The target was a bacterial DUF1496 domain-containing protein.

Target sequence: MRLLLLVPLLLLARPAIAQDVYYFRAPSGNIVCAMTGGGYNSARCDIFELSPTYRTRPADCDLEWGSSFEVTSASSGYVLCAGDTVNMGGSPVLPYGQTVTLGAITCYSETTGMSCVNSLGHGFTVARAQQRVF

Starting binder sequence: QQSGFTKKYPDPEMNQLIKEIRYEMKIVKALIQAEGPKSPALKRLFMELERELAAEIRDYKRRERARAA

Predicted starting complex, target first:
């Protein structure tokens, strides 16, 4: 039996946990991001119009490749094999020059692109012209 | 927003599983869109479903490679 059938029970049994989930977007609307806190601390950004830097799909990826990027609190940045986007419509704008921090990860919104970096110095930068993981 | 995933696997149970997960993701995303930005449980569920989808595909492909080896 798949996880979905258990979700209603979990929602009934759980108080609001201090699990933060932030969805936000760059002012241009070309980059949308989601951050999670708690035991799985992560930041992910999807970019819609780009010249892809990472073009070679791994053999294990049958989903979308090259336009979704993630970092966790303990990982380097990486390209995500993405089944959908985190674009939920109406995500609040993170204005240029502003940052958001959740757990060990800080995301930076700049006119040159969006960057998310963990406390170990790993992360990603996404912009229309270039994307990088580190 | 879906990337046009169209792959069919030889195992019909795998194809059905993927179809079900993708349908659930579609429903949850629509609920998030209807409720606006204050749906943290639904937003987390969506991310968990996406991770499940990727994991099921990865695990299927690993099993197929192990059989072929």
């Amino acid at each position: 039996m798949r996880l979905l059938l258990l979700v209603p029970l979990l929602l009934l049994a759980r108080p609001a946990i201090a699990q933060d989930v932030y969805y936000f977007r760059a002012p241009s609307g070309n980059i949308v991001c989601a951050m999670t806190g708690g035991g799985y601390n992560s930041a992910r950004c999807d970019i819609f119009e780009l010249s892809p830097t990472y073009r070679t799909r791994p053999a294990d990826c049958d989903l979308e490749w090259g336009s979704s990027f993630e970092v966790t609190s303990a990982s380097s940045g990486y390209v995500l094999c993405a089944g959908d986007t985190v674009n939920m419509g109406g995500s609040p704008v993170l204005p240029y020059g502003q940052t958001v921090t959740l757990g060990a990860i800080t995301c930076y919104s700049e006119t040159t692109g969006m960057s998310c970096v963990n406390s170990l110095g790993h992360g990603f930068t996404v912009a229309r012209a270039q994307q990088r993981v580190f | 927003q879906q990337s046009g995933f169209t792959k069919k696997y030889p195992d019909p149970e795998m194809n059905q599983l993927i179809k079900e997960i993708r349908y659930e993701m579609k429903i949850v995303k629509a609920l998030i869109q209807a409720e606006g930005p204050k749906s943290p449980a639904l937003k987390r569920l969506f991310m968990e479903l996406e991770r499940e989808l990727a994991a099921e595909i990865r695990d299927y492909k690993r099993r197929e490679r192990a059989r072929a080896a």

All structures and binding outcomes here were predicted by a computer model that scored the interface, and none was measured.

The first variant made three mutations in the binder: K29->N, L53->Q and R65->D. K29, on helix 1, had formed a salt bridge with target D84, hydrogen-bonded to T85 and N87, and leaned on M88. On helix 2, L53 had touched target L63, and R65 had paired with target D60. Predicted binding was sharply reduced, and the model found no reliable placement for the binder. Losing two positive charges opposite aspartates and making a hydrophobic contact polar could each have hurt, but their effects could not be separated. The starting design remained the incumbent.

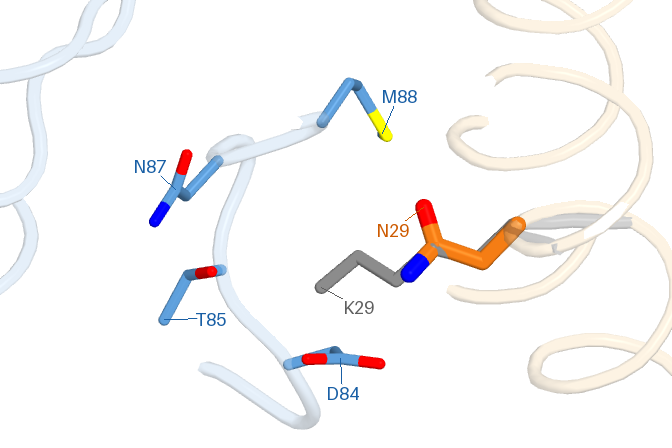
Binder K29->N, overlaid on the incumbent's pose near target D84, T85, N87 and M88, with the old side chain gray, the new one orange and target residues blue. Throughout, dashed lines are the polar contacts of just the one model drawn; a bond that most other predictions lack is treated as absent in the text.

K7->Y changed a lysine in the binder's N-terminal loop that had rested against target D62. The calculation strongly disfavored it and left the binding mode uncertain. No salt bridge had been assigned to K7, but its charge may have complemented this acidic target loop, or the ring may have fitted poorly where a flexible chain had lain.

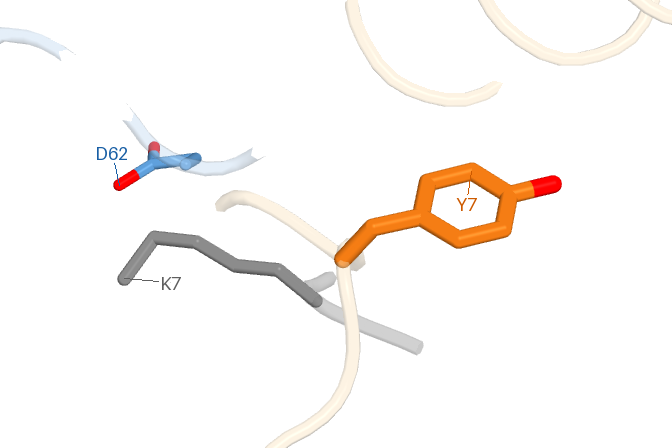
Binder K7->Y beside target D62, overlaid on the incumbent's pose.

P37->M altered the loop between the binder's helices, where the proline had made no lasting contact with the target. This variant was predicted to bind far better and became the incumbent. The methionine lay against target Y23, M88, G90 and S91, while binder F46 gained target V86 and binder M47 gained both Y23 and V86. A long, adaptable nonpolar side chain probably extended the hydrophobic patch onto surface that proline could not reach.

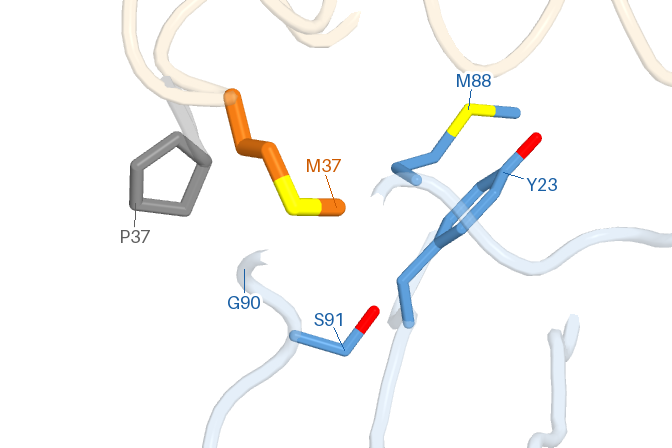
Binder P37->M with target Y23, M88, G90 and S91.

With M37 in place, I57->P replaced a helix 2 residue that had sat against target D62 and L63. The result was far inferior by the score, and no dependable complex emerged. Proline lacks the amide hydrogen that a helix needs, so it probably distorted helix 2 as well as removing the isoleucine's packing.

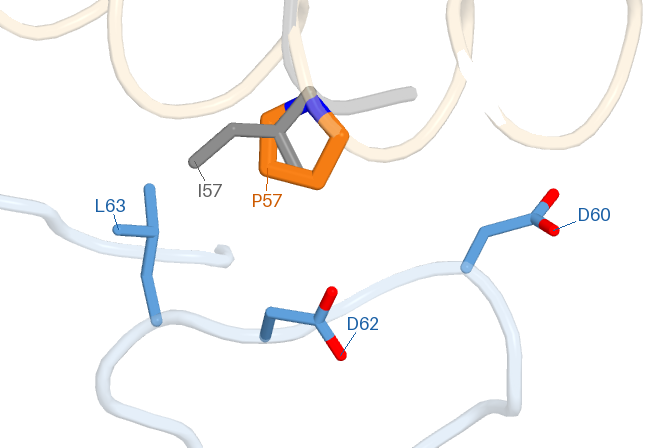
Binder I57->P, overlaid on the incumbent's pose near target D60, D62 and L63.

The next variant combined I32->R, E50->I and R51->K. Binder I32 had touched target M88, and R51 had lain against target Y40. E50 had made a salt bridge with target R44 and hydrogen bonds to the backbone of G83 and D84. Together the mutations were predicted to impair binding severely, and the binder could not be placed with confidence. Isoleucine could make none of the glutamate's polar bonds, which offered one explanation, although a new charge beside target M88 or the loss of arginine at 51 may also have mattered.

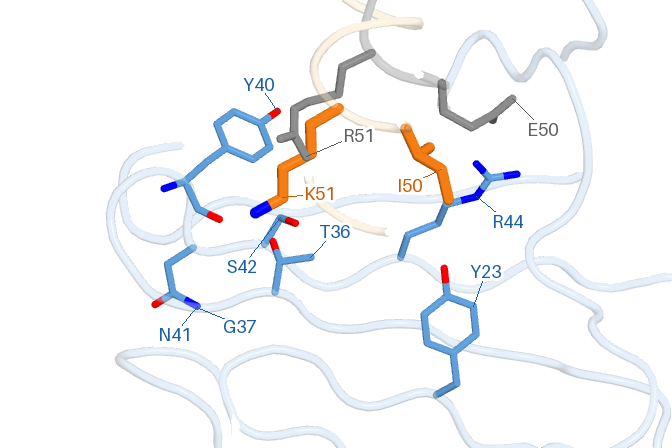
Binder E50->I and R51->K, overlaid on the incumbent's pose among target residues including Y23, T36, Y40 and R44.

F46->Y, E50->W and R65->K were all on helix 2. F46 had nestled against target D84, V86 and M88, E50 had engaged target R44, G83 and D84, and R65 had paired with target D60. This combination was predicted to bind much worse. The binder shifted, with W50 spreading over target R44, L80, A82, G83 and D84, Y46 hydrogen-bonding to the target T85 backbone, and K65 finding no stable partner. The salt bridges from 50 and 65 disappeared, as did the one between binder K29 and target D84. The added bulk may have displaced the binder, and the new contacts apparently did not make up for the lost charge pairs.

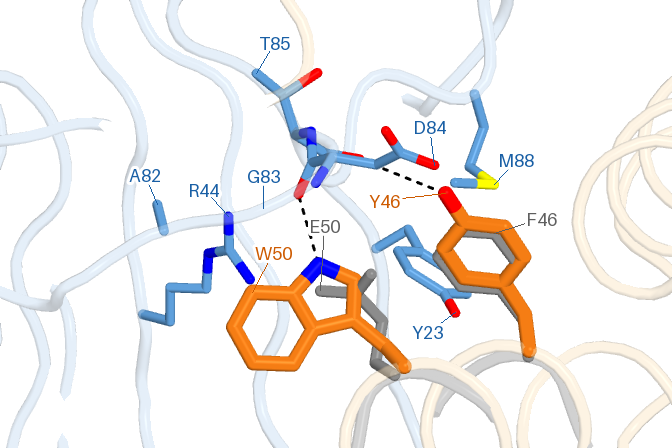
Binder E50->W and F46->Y near target Y23, R44, D84, T85 and M88, with the incumbent overlaid on the variant's pose.

A54->I enlarged a helix 2 residue that had only grazed target L63 and C81. Predicted binding was essentially unchanged, so alanine stayed. The isoleucine reached target L80 and C81, but binder M47 lost target Y23 and V86, and binder E50 lost its packing against D84. The local gain seemed to be offset farther along the helix.

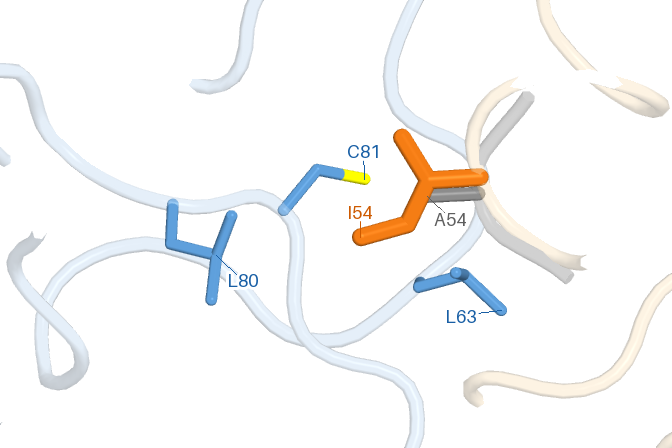
Binder A54->I with target L63, L80 and C81.

A66->R fell near the end of helix 2, where the alanine had no consistent target contact. The calculation neither favored nor disfavored it, and it was not kept. The arginine also found no partner, presumably because it lay too far from the target.

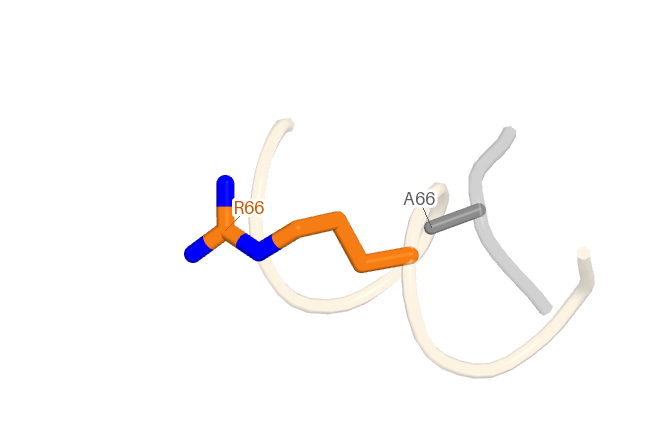
Binder A66->R, with no target residue near enough to be drawn.

Another variant carried K7->L, Y9->E and M25->F. Binder K7 had touched target D62, Y9 had hydrogen-bonded to the same aspartate, and M25, on helix 1, had just brushed target D84. The set was heavily disfavored by the calculation and yielded no trustworthy pose. Removing a positive charge and adding a negative one beside D62 probably created repulsion, though a contribution from the phenylalanine could not be excluded.

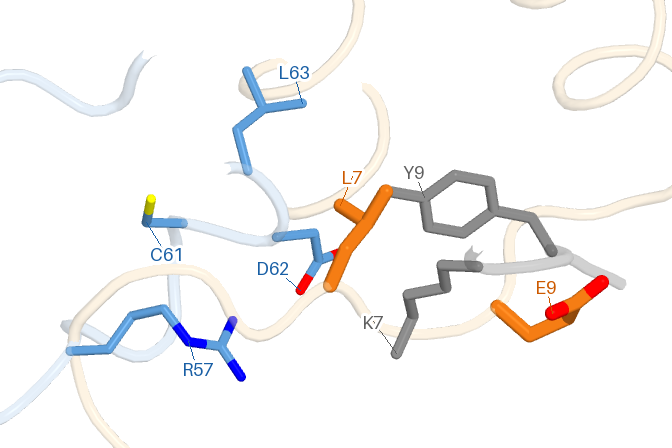
Binder K7->L and Y9->E, overlaid on the incumbent's pose near target R57, C61, D62 and L63.

M47->L changed a helix 2 residue that had lain across the target's strands at Y23, A34, T36 and R44 and also reached V86. Predicted binding was improved, and this variant became the incumbent. Leucine kept only target Y23 and A34, while binder R58 newly touched target D60. The contacts did not readily explain the gain. Leucine's good helix propensity and lower flexibility may have helped.

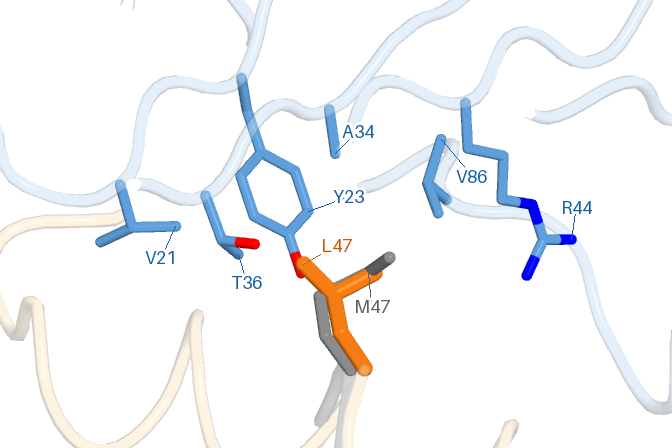
Binder M47->L with target V21, Y23, A34, T36, R44 and V86.

On the background of M37 and L47, S3->Y replaced a serine in the N-terminal loop. It had hydrogen-bonded to target E64 in the starting design but held no steady contact in the incumbent. The variant was about level by the score and was set aside. Yet the tyrosine covered target E64 and the stretch from A82 to T85 and hydrogen-bonded to S67, while binder Q1 met target F48. The cost of ordering a flexible terminus may have cancelled the benefit of the larger footprint.

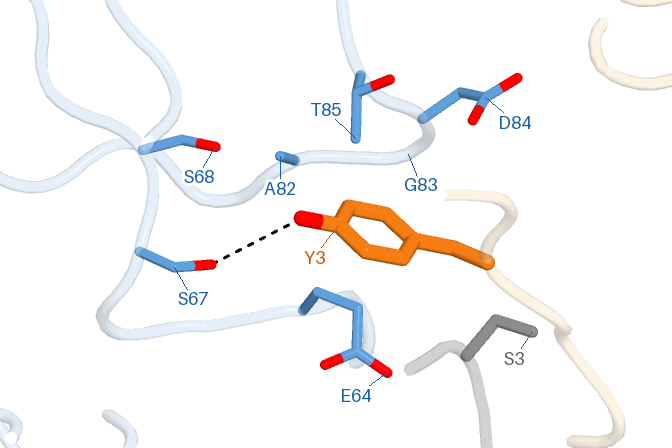
Binder S3->Y with target E64, S67, S68 and A82 through T85.

E50->K swapped the binder glutamate that had paired with target R44 and accepted hydrogen bonds from the backbone of G83 and D84. It was predicted to impair binding greatly, and the model settled on no clear arrangement. Lysine would have faced a like charge and could not have accepted those bonds. As a lone mutation, it supported the suspicion that losing this carboxylate had hurt the earlier combinations.

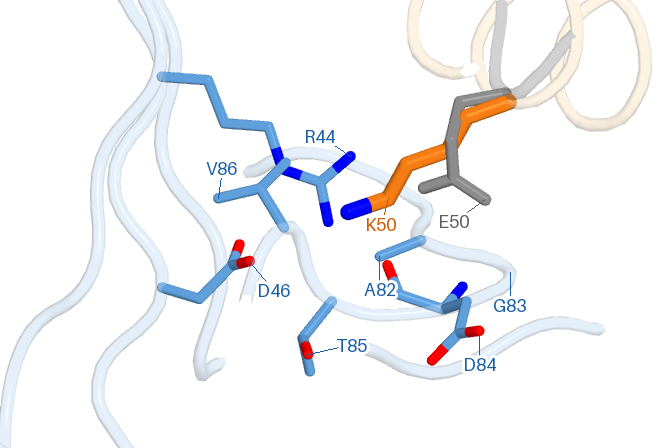
Binder E50->K, overlaid on the incumbent's pose near target R44, D46, G83 and D84.

S3->Y then returned alongside E50->D and K61->Y. S3 had lacked a stable partner, and E50 had held target R44, G83 and D84. K61, on helix 2, had formed a salt bridge with target D62, touched D60 and hydrogen-bonded to the A59 backbone. The variant was superior by the score, and all three mutations passed into the incumbent. D50 preserved the salt bridge and backbone hydrogen bonds despite its shorter reach. Y3 covered the same patch as in the single mutant, now hydrogen-bonding to target S68 and D84, and Y61 lay along target D60 and D62 with a hydrogen bond to the latter. Binder A54 settled against target C81, while K29 lost its bond to target N87 and R65 its bridge to D60. The shorter acid may have let helix 2 sit closer, but no single mutation could be credited, and S3->Y alone had been neutral.

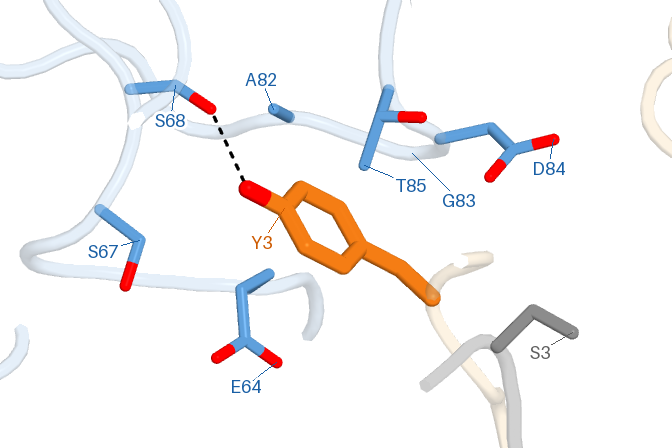
Binder S3->Y in the triple variant, with target E64, S67, S68 and A82 through T85.

F46->D replaced a helix 2 ring that, in this incumbent, had rested on target T85, V86 and M88. Predicted binding was drastically reduced, with no convincing docked structure. The likely cause was the loss of hydrophobic packing, compounded by a carboxylate in a largely nonpolar site close to target D84.

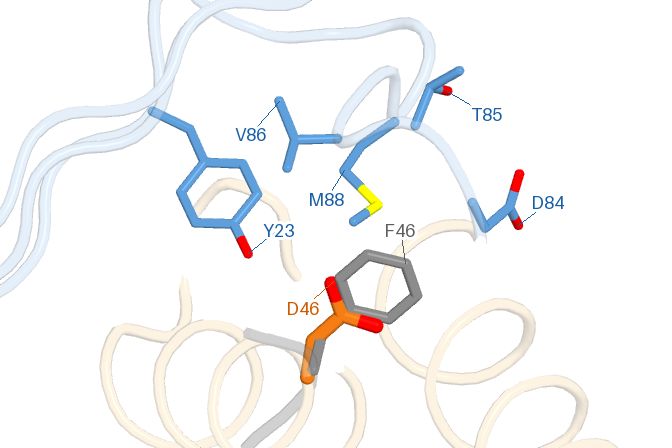
Binder F46->D, overlaid on the incumbent's pose near target Y23, D84, T85, V86 and M88.

Y3->N, K29->N and Q33->V were tried together. Binder Y3 had contacted target E64, S68 and A82 through T85. K29 had engaged target D84, T85 and M88, and Q33, a turn farther along helix 1, had touched M88 and hydrogen-bonded to its backbone. The variant was predicted to bind far worse, and its position on the target was unresolved. All three side chains became shorter, which probably loosened the hold on the same target loop. Both variants containing K29->N had fared badly, but neither isolated it.

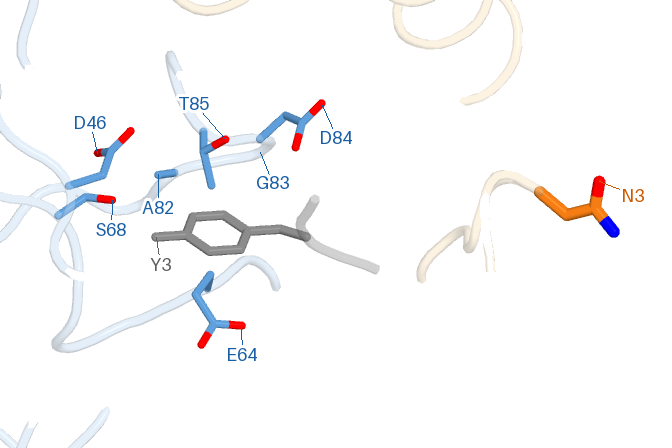
Binder Y3->N, overlaid on the incumbent's pose near target E64, S68 and A82 through T85.

A54->F put a ring on helix 2 where the alanine's methyl group had been touching target C81. It was strongly disfavored by the calculation, which gave no reliable pose. Since isoleucine had been tolerated in an earlier incumbent, the site seemed to have some room, but probably too little for a rigid phenyl ring.

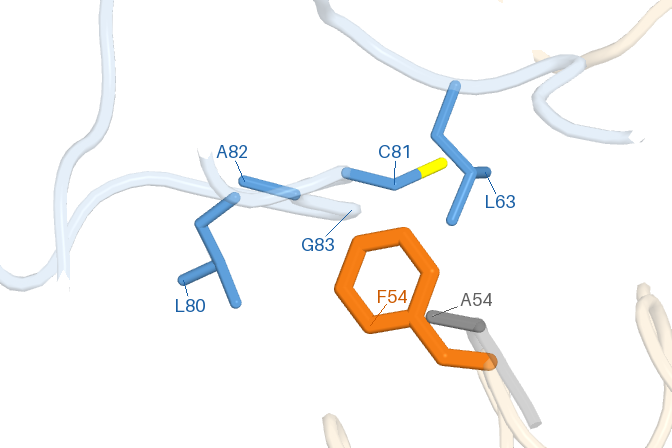
Binder A54->F, overlaid on the incumbent's pose near target L63, L80, C81, A82 and G83.

The best design overall therefore carried S3->Y, P37->M, M47->L, E50->D and K61->Y. It was predicted to bind far better than the start, with a confidently modelled interface.

Final binder sequence: QQYGFTKKYPDPEMNQLIKEIRYEMKIVKALIQAEGMKSPALKRLFLELDRELAAEIRDYYRRERARAA

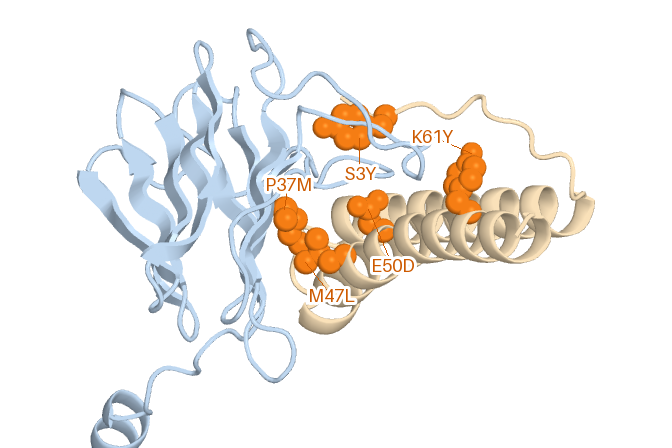
The whole final complex, with the target pale blue, the binder pale orange and the side chains that differ from the start shown as orange spheres.

Taken together, the predictions favored a binder with a carboxylate at position 50, either glutamate or aspartate, facing target R44 and the backbone of G83 and D84. Beside it they favored nonpolar side chains over target Y23, A34, V86 and M88: phenylalanine at 46, leucine at 47 and methionine at 37, which gave the largest single gain. The target's acidic loop at D60 and D62, with the adjoining L63, was best met by lysine at 7, hydrogen-bond donors at 9 and 61, and aliphatic residues at 53 and 57. Lysine at 29 opposite target D84, isoleucine at 32 and glutamine at 33 against M88, and tyrosine at 3 also belonged to the preferred interface, although the support for these, as for 9, 53 and 61, came only from contacts and combined mutations.

The calculation disfavored a positive charge at 50, an acid at 46, tyrosine at 7, proline within helix 2 and a large ring at 54, along with combinations that put acids beside target D60 or D62. Extra contacts alone did not reliably improve predicted binding, and the favored changes were those that left the central charge pair and the hydrophobic patch intact.